The target was a PROP1-like PPR domain-containing protein from fabids.

Target sequence: MAMASSANKKKPKNNQTPESQFSCNLNFYSKSKDLHSAISLYDTALSQSTRLNQHHFNTLLYLCSISLNDPSTKDLSLRYGFRVFDHMVSNGIKTQ

Starting nanobody, numbered sequentially along the chain: QVQLVESGGGLVQAGGTLKLSCAASGSGFSILAMAWYRQAPGKQRELVASIFFDGNTRYADSVKGRFTISKDNAENTLYLRMNSLKPEDTAVYYCKAYIFEGGTLRSYWGQGTQVTVSS

This is the structural model for those sequences.
């Protein structure tokens, strides 16, 4: 008998690789404009030495940039915007 | 679209000073960050200094204390003041800009300016 999903929430699913899990979770948090969760995800990826690609950096930097308009997230956006940017250029990852 | 034009390179004696400029022109963009890179003959292009839009800077260890990156936001011009130049600073210096265009992060390179330091 086929198992039917009873959940309709658009929450990231567990994938086989840390990079795949990061991508899924980041996309979810970016669409919901959830800067705090995206930053927590980024910090966890750093602690686990998860490799990030150009799409991941673009998404993080974009989310930081749109979060500057909210005073409650402005300082966090500036601080992590610089950290993510510095990480991207230190890895030598080319932008589009 | 963004265009980057470097200037200020040339031949200089060791111990000398140069100031590089990079003028950014165009419309419809927001500059996230700008940077100077350099490439010596037979070597890979390397980051020299970067400046984030909020003024935060980073320098390569080899140039700390000698080079200063700055930006004039009114003129959209990036600068690199290079003091105490050494022969090993000889390279083509490139301006790079990281720019949001319609929500997409893109980067642009200048054509480069030659810096030659003679002993």
């Amino acid at each position: 008998m086929a198992m039917a999903s009873s959940a309709n929430k658009k929450k990231p699913k567990n994938n086989q690789t840390p990079e795949s899990q990061f991508s899924c979770n980041l996309n979810f948090y970016s669409k919901s404009k959830d800067l705090h969760s995206a930053i927590s995800l980024y910090d966890t990826a750093l602690s686990q030495s998860t490799r990030l690609n150009q799409h991941h950096f673009n998404t993080l930097l974009y989310l930081c940039s749109i979060s500057l308009n909210d005073p409650s997230t402005k300082d966090l956006s500036l601080r992590y915007g610089f950290r993510v940017f510095d990480h991207m250029v230190s890895n030598g990852i080319k932008t589009q | 679209q963004v265009q980057l034009v470097e200037s200020g390179g040339g031949l200089v004696q060791a111990g000398g000073t140069l100031k590089l400029s990079c003028a950014a022109s165009g419309s419809g963009f927001s500059i996230l960050a700008m940077a100077w890179y350099r490439q010596a003959p037979g070597k890979q292009r390397e980051l020299v200094a970067s400046i984030f839009f909020d003024g935060n800077t980073r320098y390569a260890d080899s140039v700390k204390g000698r080079f200063t990156i700055s930006k004039d936001n009114a003129e959209n011009t990036l600068y690199l003041r290079m003091n105490s130049l050494k022969p090993e600073d000889t390279a083509v210096y490139y301006c790079k800009a990281y720019i949001f265009e319609g929500g997409t992060l893109r980067s642009y390179w200048g054509q480069g300016t030659q810096v030659t330091v003679s002993s």

Every structure and every effect reported here comes from computational prediction, not from measurement.

## Mutant 1: S107R

Compared with the starting design, the binder carrying S107R showed essentially no change in predicted affinity. S107, in CDR3, had made no consistent contact with the target, whereas the longer arginine formed a hydrogen bond to target N58. That bond may only have repaid the cost of ordering and desolvating a flexible side chain. The starting sequence remained the working design.

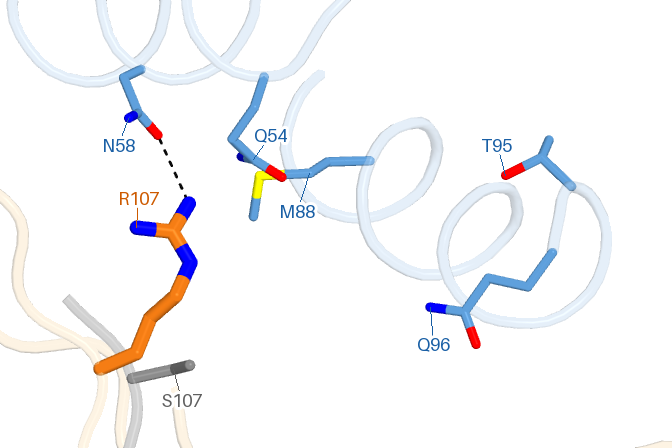
S107R near target N58, M88 and T95, with the old side chain in gray, the new one in orange and target residues in blue. These views use one predicted model apiece and draw its polar contacts as dashes; only those that persist from model to model count as bonds in the text.

## Mutant 2: F100R and L105G

The predicted effect of F100R with L105G on affinity was detrimental. In CDR3, F100 had rested against target L61 and Y62, and L105 against target N58 and M88. The mutant could not be placed reliably on the target. Trading an aromatic ring for a charge and deleting a leucine side chain probably removed useful nonpolar surface, though the two effects could not be separated.

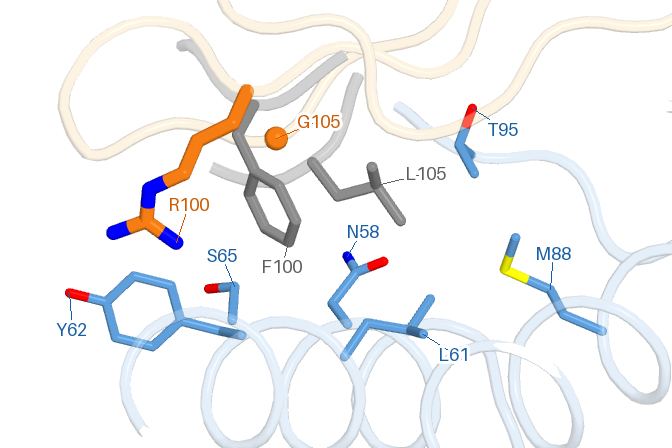
F100R and L105G laid onto the earlier design's pose, near target N58, L61, Y62 and M88.

## Mutant 3: Y98F

Consider Y98F, which was predicted to hurt binding. The CDR3 tyrosine had lain against target F85, M88 and V89, and without its hydroxyl the binder had no well-defined position. Those contacts did not explain the loss, since phenylalanine retained the ring.

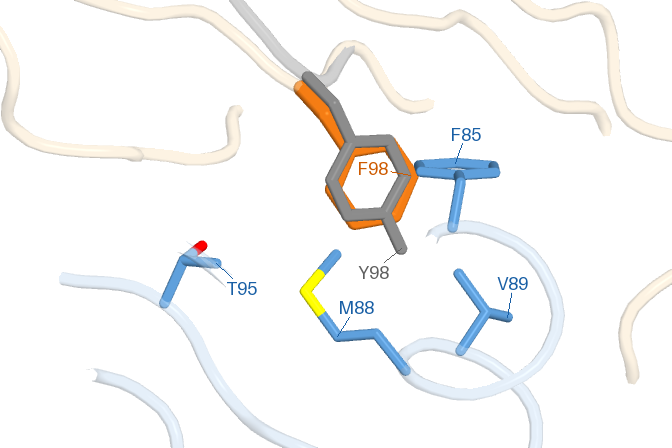
Y98F beside target F85, M88, V89 and T95.

## Mutant 4: S50I and R58H

The mutant combining S50I and R58H was built from the working design and was, by prediction, much the weaker binder. In CDR2, S50 had only grazed target F85, while R58 had lain against target D86 in a salt bridge. No dependable complex emerged for the mutant. Histidine, shorter and mostly uncharged, would be a poor partner for the aspartate, but crowding by the branched isoleucine could also have contributed.

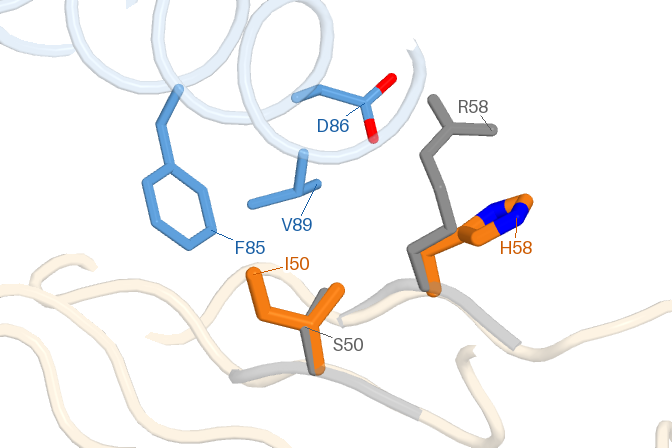
S50I and R58H superimposed on the earlier design's pose, with target F85, D86 and V89.

## Mutant 5: D54W

When D54W was applied, the modelled association with the target weakened sharply. D54, in CDR2, had made only glancing contact with target L78, and the mutant's placement was too uncertain to assign new contacts. The bulky indole may have fitted poorly, or the loop may have depended on the carboxylate. Evidently a residue could matter while contributing little direct contact.

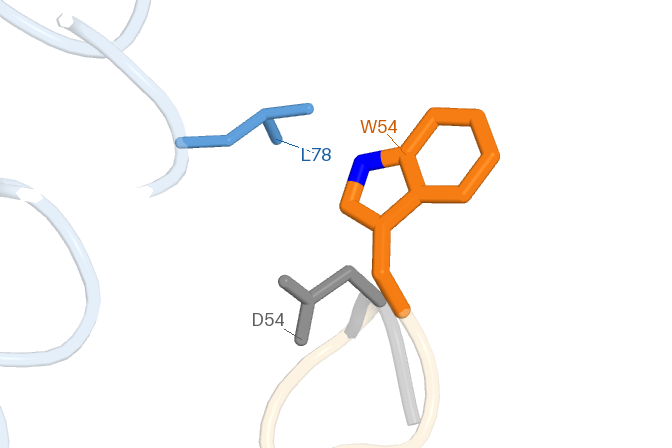
D54W laid onto the earlier design's pose, beside target L78.

## Mutant 6: L105F

Relative to the working design, the binder carrying L105F showed a large loss of predicted affinity. The CDR3 leucine had fitted against target N58 and M88, whereas the mutant found no convincing binding arrangement. Both side chains are hydrophobic, so the likely difficulty was shape, with a broad, rigid ring occupying space suited to a smaller aliphatic group.

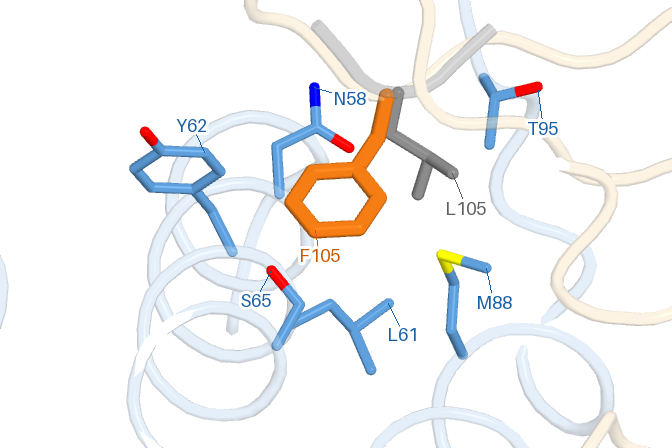
L105F superimposed on the earlier design's pose, among target N58, L61, Y62 and M88.

## Mutant 7: L32R

The computed effect of L32R on affinity was strongly detrimental. L32, in CDR1, had met target L61 in a leucine-to-leucine contact, and with arginine there the complex was no longer well defined. A charged group was presumably costly to bury against this nonpolar stretch of helix.

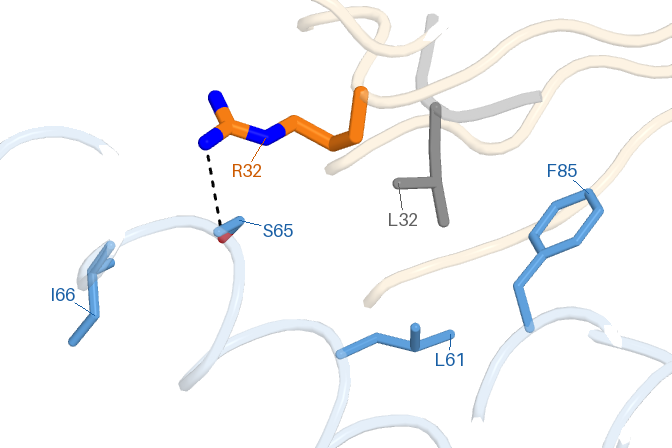
L32R with target L61, S65, I66 and F85.

## Mutant 8: A35L and N56R

Next came A35L with N56R, a pair predicted to help binding. In CDR1, A35 had lacked any lasting contact, but leucine reached target F85 and V89. In CDR2, arginine preserved the contact that N56 had made with target F82 and added a hydrogen bond to the backbone of target L78.

One mutation thus appeared to fill a hydrophobic gap while the other supplied a polar anchor, although this comparison could not apportion the credit. Both were carried into the working design.

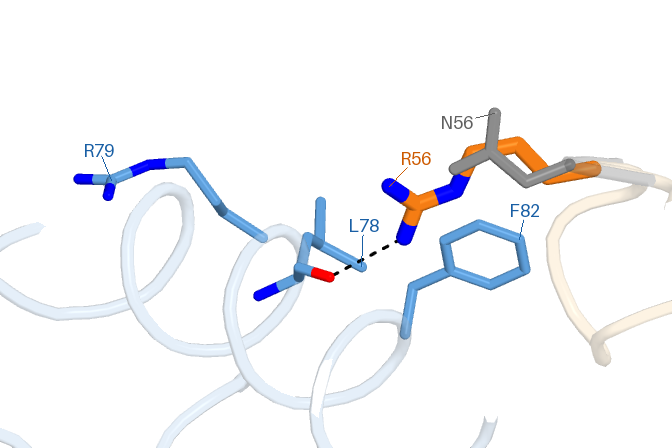
N56R beside target L78, R79 and F82.

## Mutant 9: A33W and D54L

Built from the new working design, the mutant with A33W and D54L was predicted to be by far the weaker binder. The methyl group of A33, in CDR1, had sat against target F85, and binder D54 had just brushed target L78. The mutant had no trustworthy bound geometry. There was plausibly no room for tryptophan so close to the target's ring, but replacing D54 had already proved costly alone, so either mutation could have been responsible.

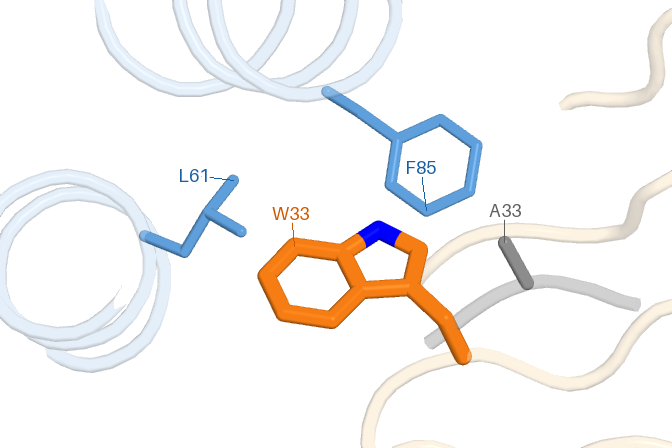
A33W near target L61 and F85.

## Mutant 10: R56A and G103D

With R56A and G103D applied, the binder's hold on the target was expected to weaken greatly. Alanine at position 56 still touched target F82 but could not donate arginine's hydrogen bond to the target L78 backbone. In CDR3, aspartate lay against target Y62, which G103 had scarcely reached. The lost bond, a carboxylate pressed against an aromatic ring, or both could have accounted for the decline.

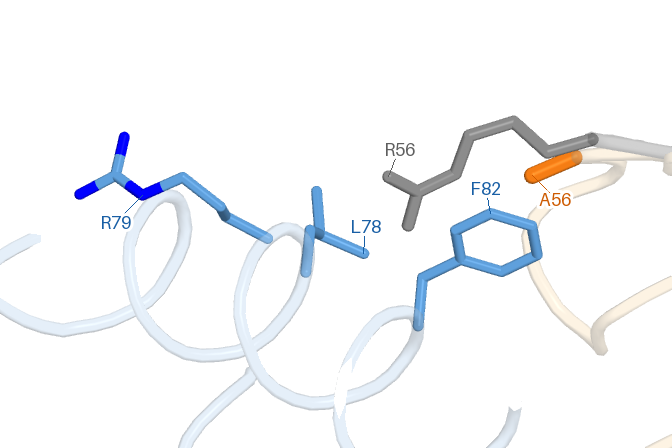
R56A with target L78, R79 and F82.

## Mutant 11: L35I

Against the working design, the binder carrying L35I showed a steep fall in predicted affinity. Leucine had spanned target F85 and V89, whereas isoleucine met only F85. Elsewhere, binder F100 lost its contact with target L61. Moving the branch closer to the backbone apparently changed the side chain's reach enough to disturb the seating of the binder.

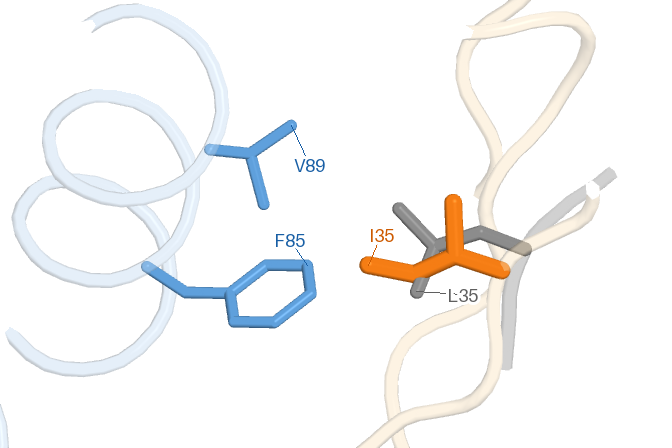
L35I beside target F85 and V89.

## Mutant 12: F52L and F53E

For F52L with F53E, the expected effect on affinity was severely detrimental. These CDR2 rings had covered a broad patch, F52 over target G81, F82 and F85, and F53 over target L68 and L78. The mutant's position on the target was left unresolved. Leucine probably covered less of the helix, and glutamate would have brought a charge to two leucines, but neither mutation was examined alone.

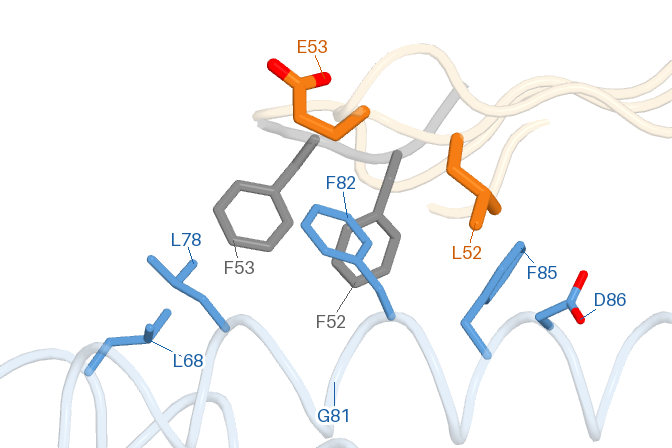
F52L and F53E among target L68, L78, G81, F82 and F85.

## Mutant 13: G103P

Take G103P, which helped binding in the prediction. Where the CDR3 glycine had only skimmed target Y62, proline settled against it. Proline rings pair well with aromatic side chains, and the restricted backbone may also have steadied the loop. G103P joined A35L and N56R in the working design.

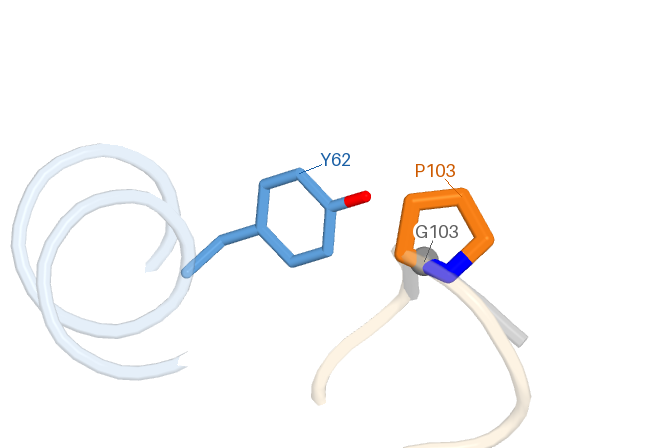
G103P beside target Y62.

## Mutant 14: L35E and F52I

The mutant bearing L35E and F52I, derived from that working design, was computed to bind far more weakly. Glutamate gave up the leucine's contact with target V89 and hardly met target F85. Isoleucine kept the contacts of F52 with target F82 and F85 but missed G81.

The disturbance spread: binder R56 lost its hydrogen bond to the target L78 backbone, and binder R58 no longer lay snugly against target F82 and D86. New contacts, from binder L32 to target F85 and from binder Y98 and L105 to target T95, did not compensate. A charge in a hydrophobic site was a likely cause, though the missing ring could have shared the blame.

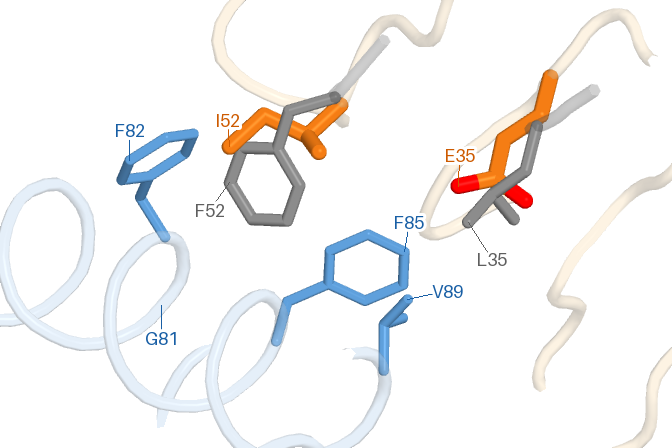
L35E and F52I with target G81, F82, F85 and V89.

## Mutant 15: R56W

When R56W was introduced, predicted binding weakened markedly. Tryptophan, like arginine, rested against target F82, but the hydrogen bond to the target L78 backbone disappeared. Together with the earlier alanine-containing mutant, this suggested that touching the target's ring was not enough, and that the position favored a long, flexible hydrogen-bond donor.

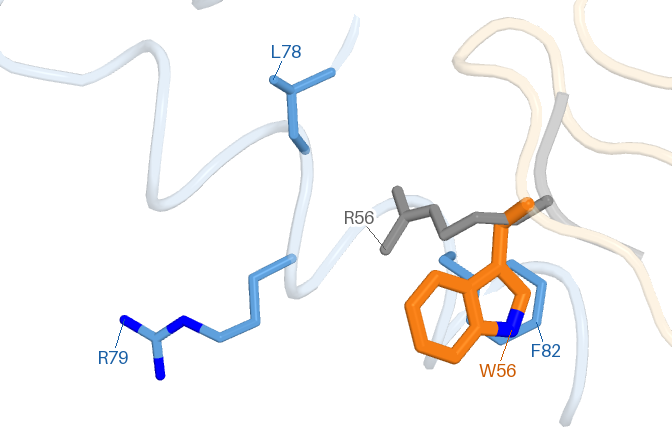
R56W near target L78, R79 and F82.

## Mutant 16: F100L

In comparison with the working design, the binder carrying F100L showed a large loss of modelled affinity. The phenylalanine had extended across target L61, Y62 and S65, and leucine retained only Y62. The breadth of the ring seemed necessary to bridge neighboring turns of the helix.

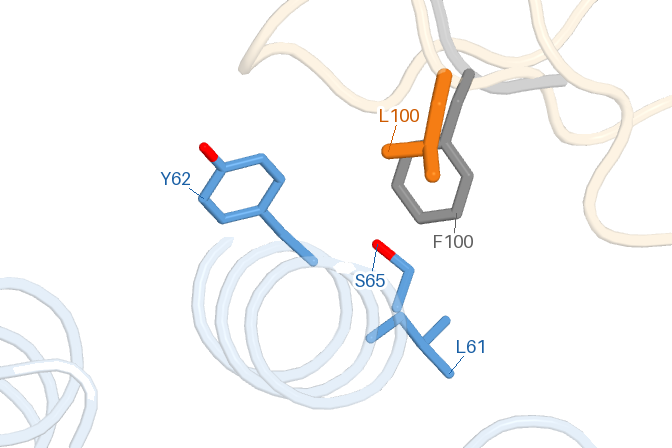
F100L beside target L61, Y62 and S65.

## Mutant 17: A33G

The predicted effect of A33G on affinity was beneficial. Removing the methyl group reduced this CDR1 residue's contact with target F85 to a light touch, but the neighboring binder L32 now reached that ring. Extra room or backbone freedom may have let the larger hydrophobic side chain settle in, a reading consistent with the poor result for the mutant containing A33W. A33G was kept in the working design.

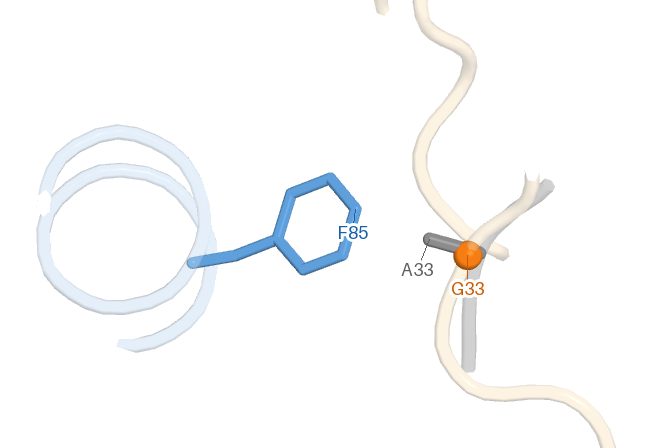
A33G next to target F85.

## Mutant 18: D54E

Consider D54E, which left predicted binding about the same. Glutamate, longer by one methylene, lay against target L78, which aspartate had only grazed. Its tolerance, set beside the losses in mutants with tryptophan or leucine here, suggested that an acidic or polar character mattered more than added contact. The mutation was not carried forward.

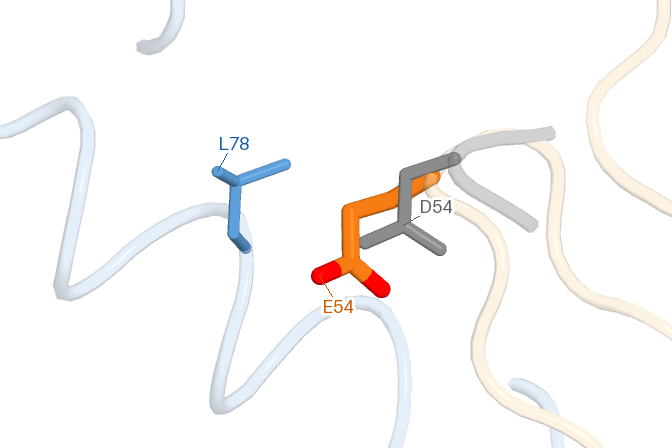
D54E next to target L78.

## The final design and the target's preferences

The best design carried A33G, A35L, N56R and G103P. It was predicted to bind far better than the starting nanobody, and its interface was modelled with confidence.

Final sequence: QVQLVESGGGLVQAGGTLKLSCAASGSGFSILGMLWYRQAPGKQRELVASIFFDGRTRYADSVKGRFTISKDNAENTLYLRMNSLKPEDTAVYYCKAYIFEGPTLRSYWGQGTQVTVSS

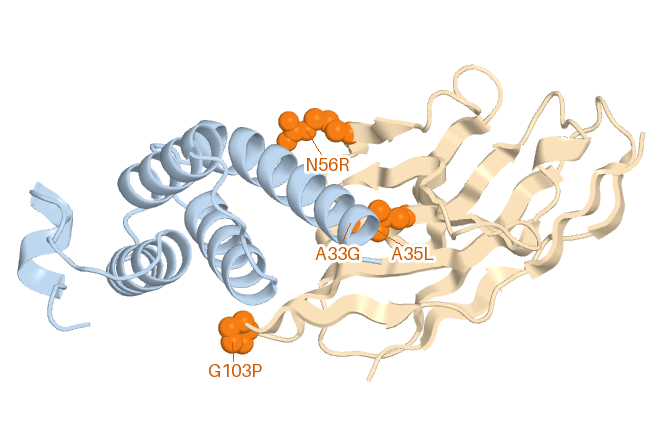
The whole final complex, with the target in pale blue, the binder in pale orange and the side chains that differ from the start as orange spheres.

The predictions favored closely fitted nonpolar side chains on this largely hydrophobic, helical surface. Target F85 was central, surrounded by binder L32, L35, F52 and Y98, while binder L35 and framework L47 extended the cover to target V89 and, through L47, I93. Aromatic residues were preferred at binder positions 98 (tyrosine specifically) and 100, and at 52 and 53 so far as paired mutations could show. Leucine suited positions 32, 35 and 105, glycine suited 33, and proline at 103 complemented target Y62.

Among polar residues, the predictions favored arginine at binder position 56 to reach the target L78 backbone, probably arginine at 58 to pair with target D86, and an acidic side chain at 54. They argued against charges on the hydrophobic patch, extra bulk at 54, 105 and probably 33, and treating similar side chains as interchangeable, since L35I, Y98F, F100L and L105F each lowered predicted affinity.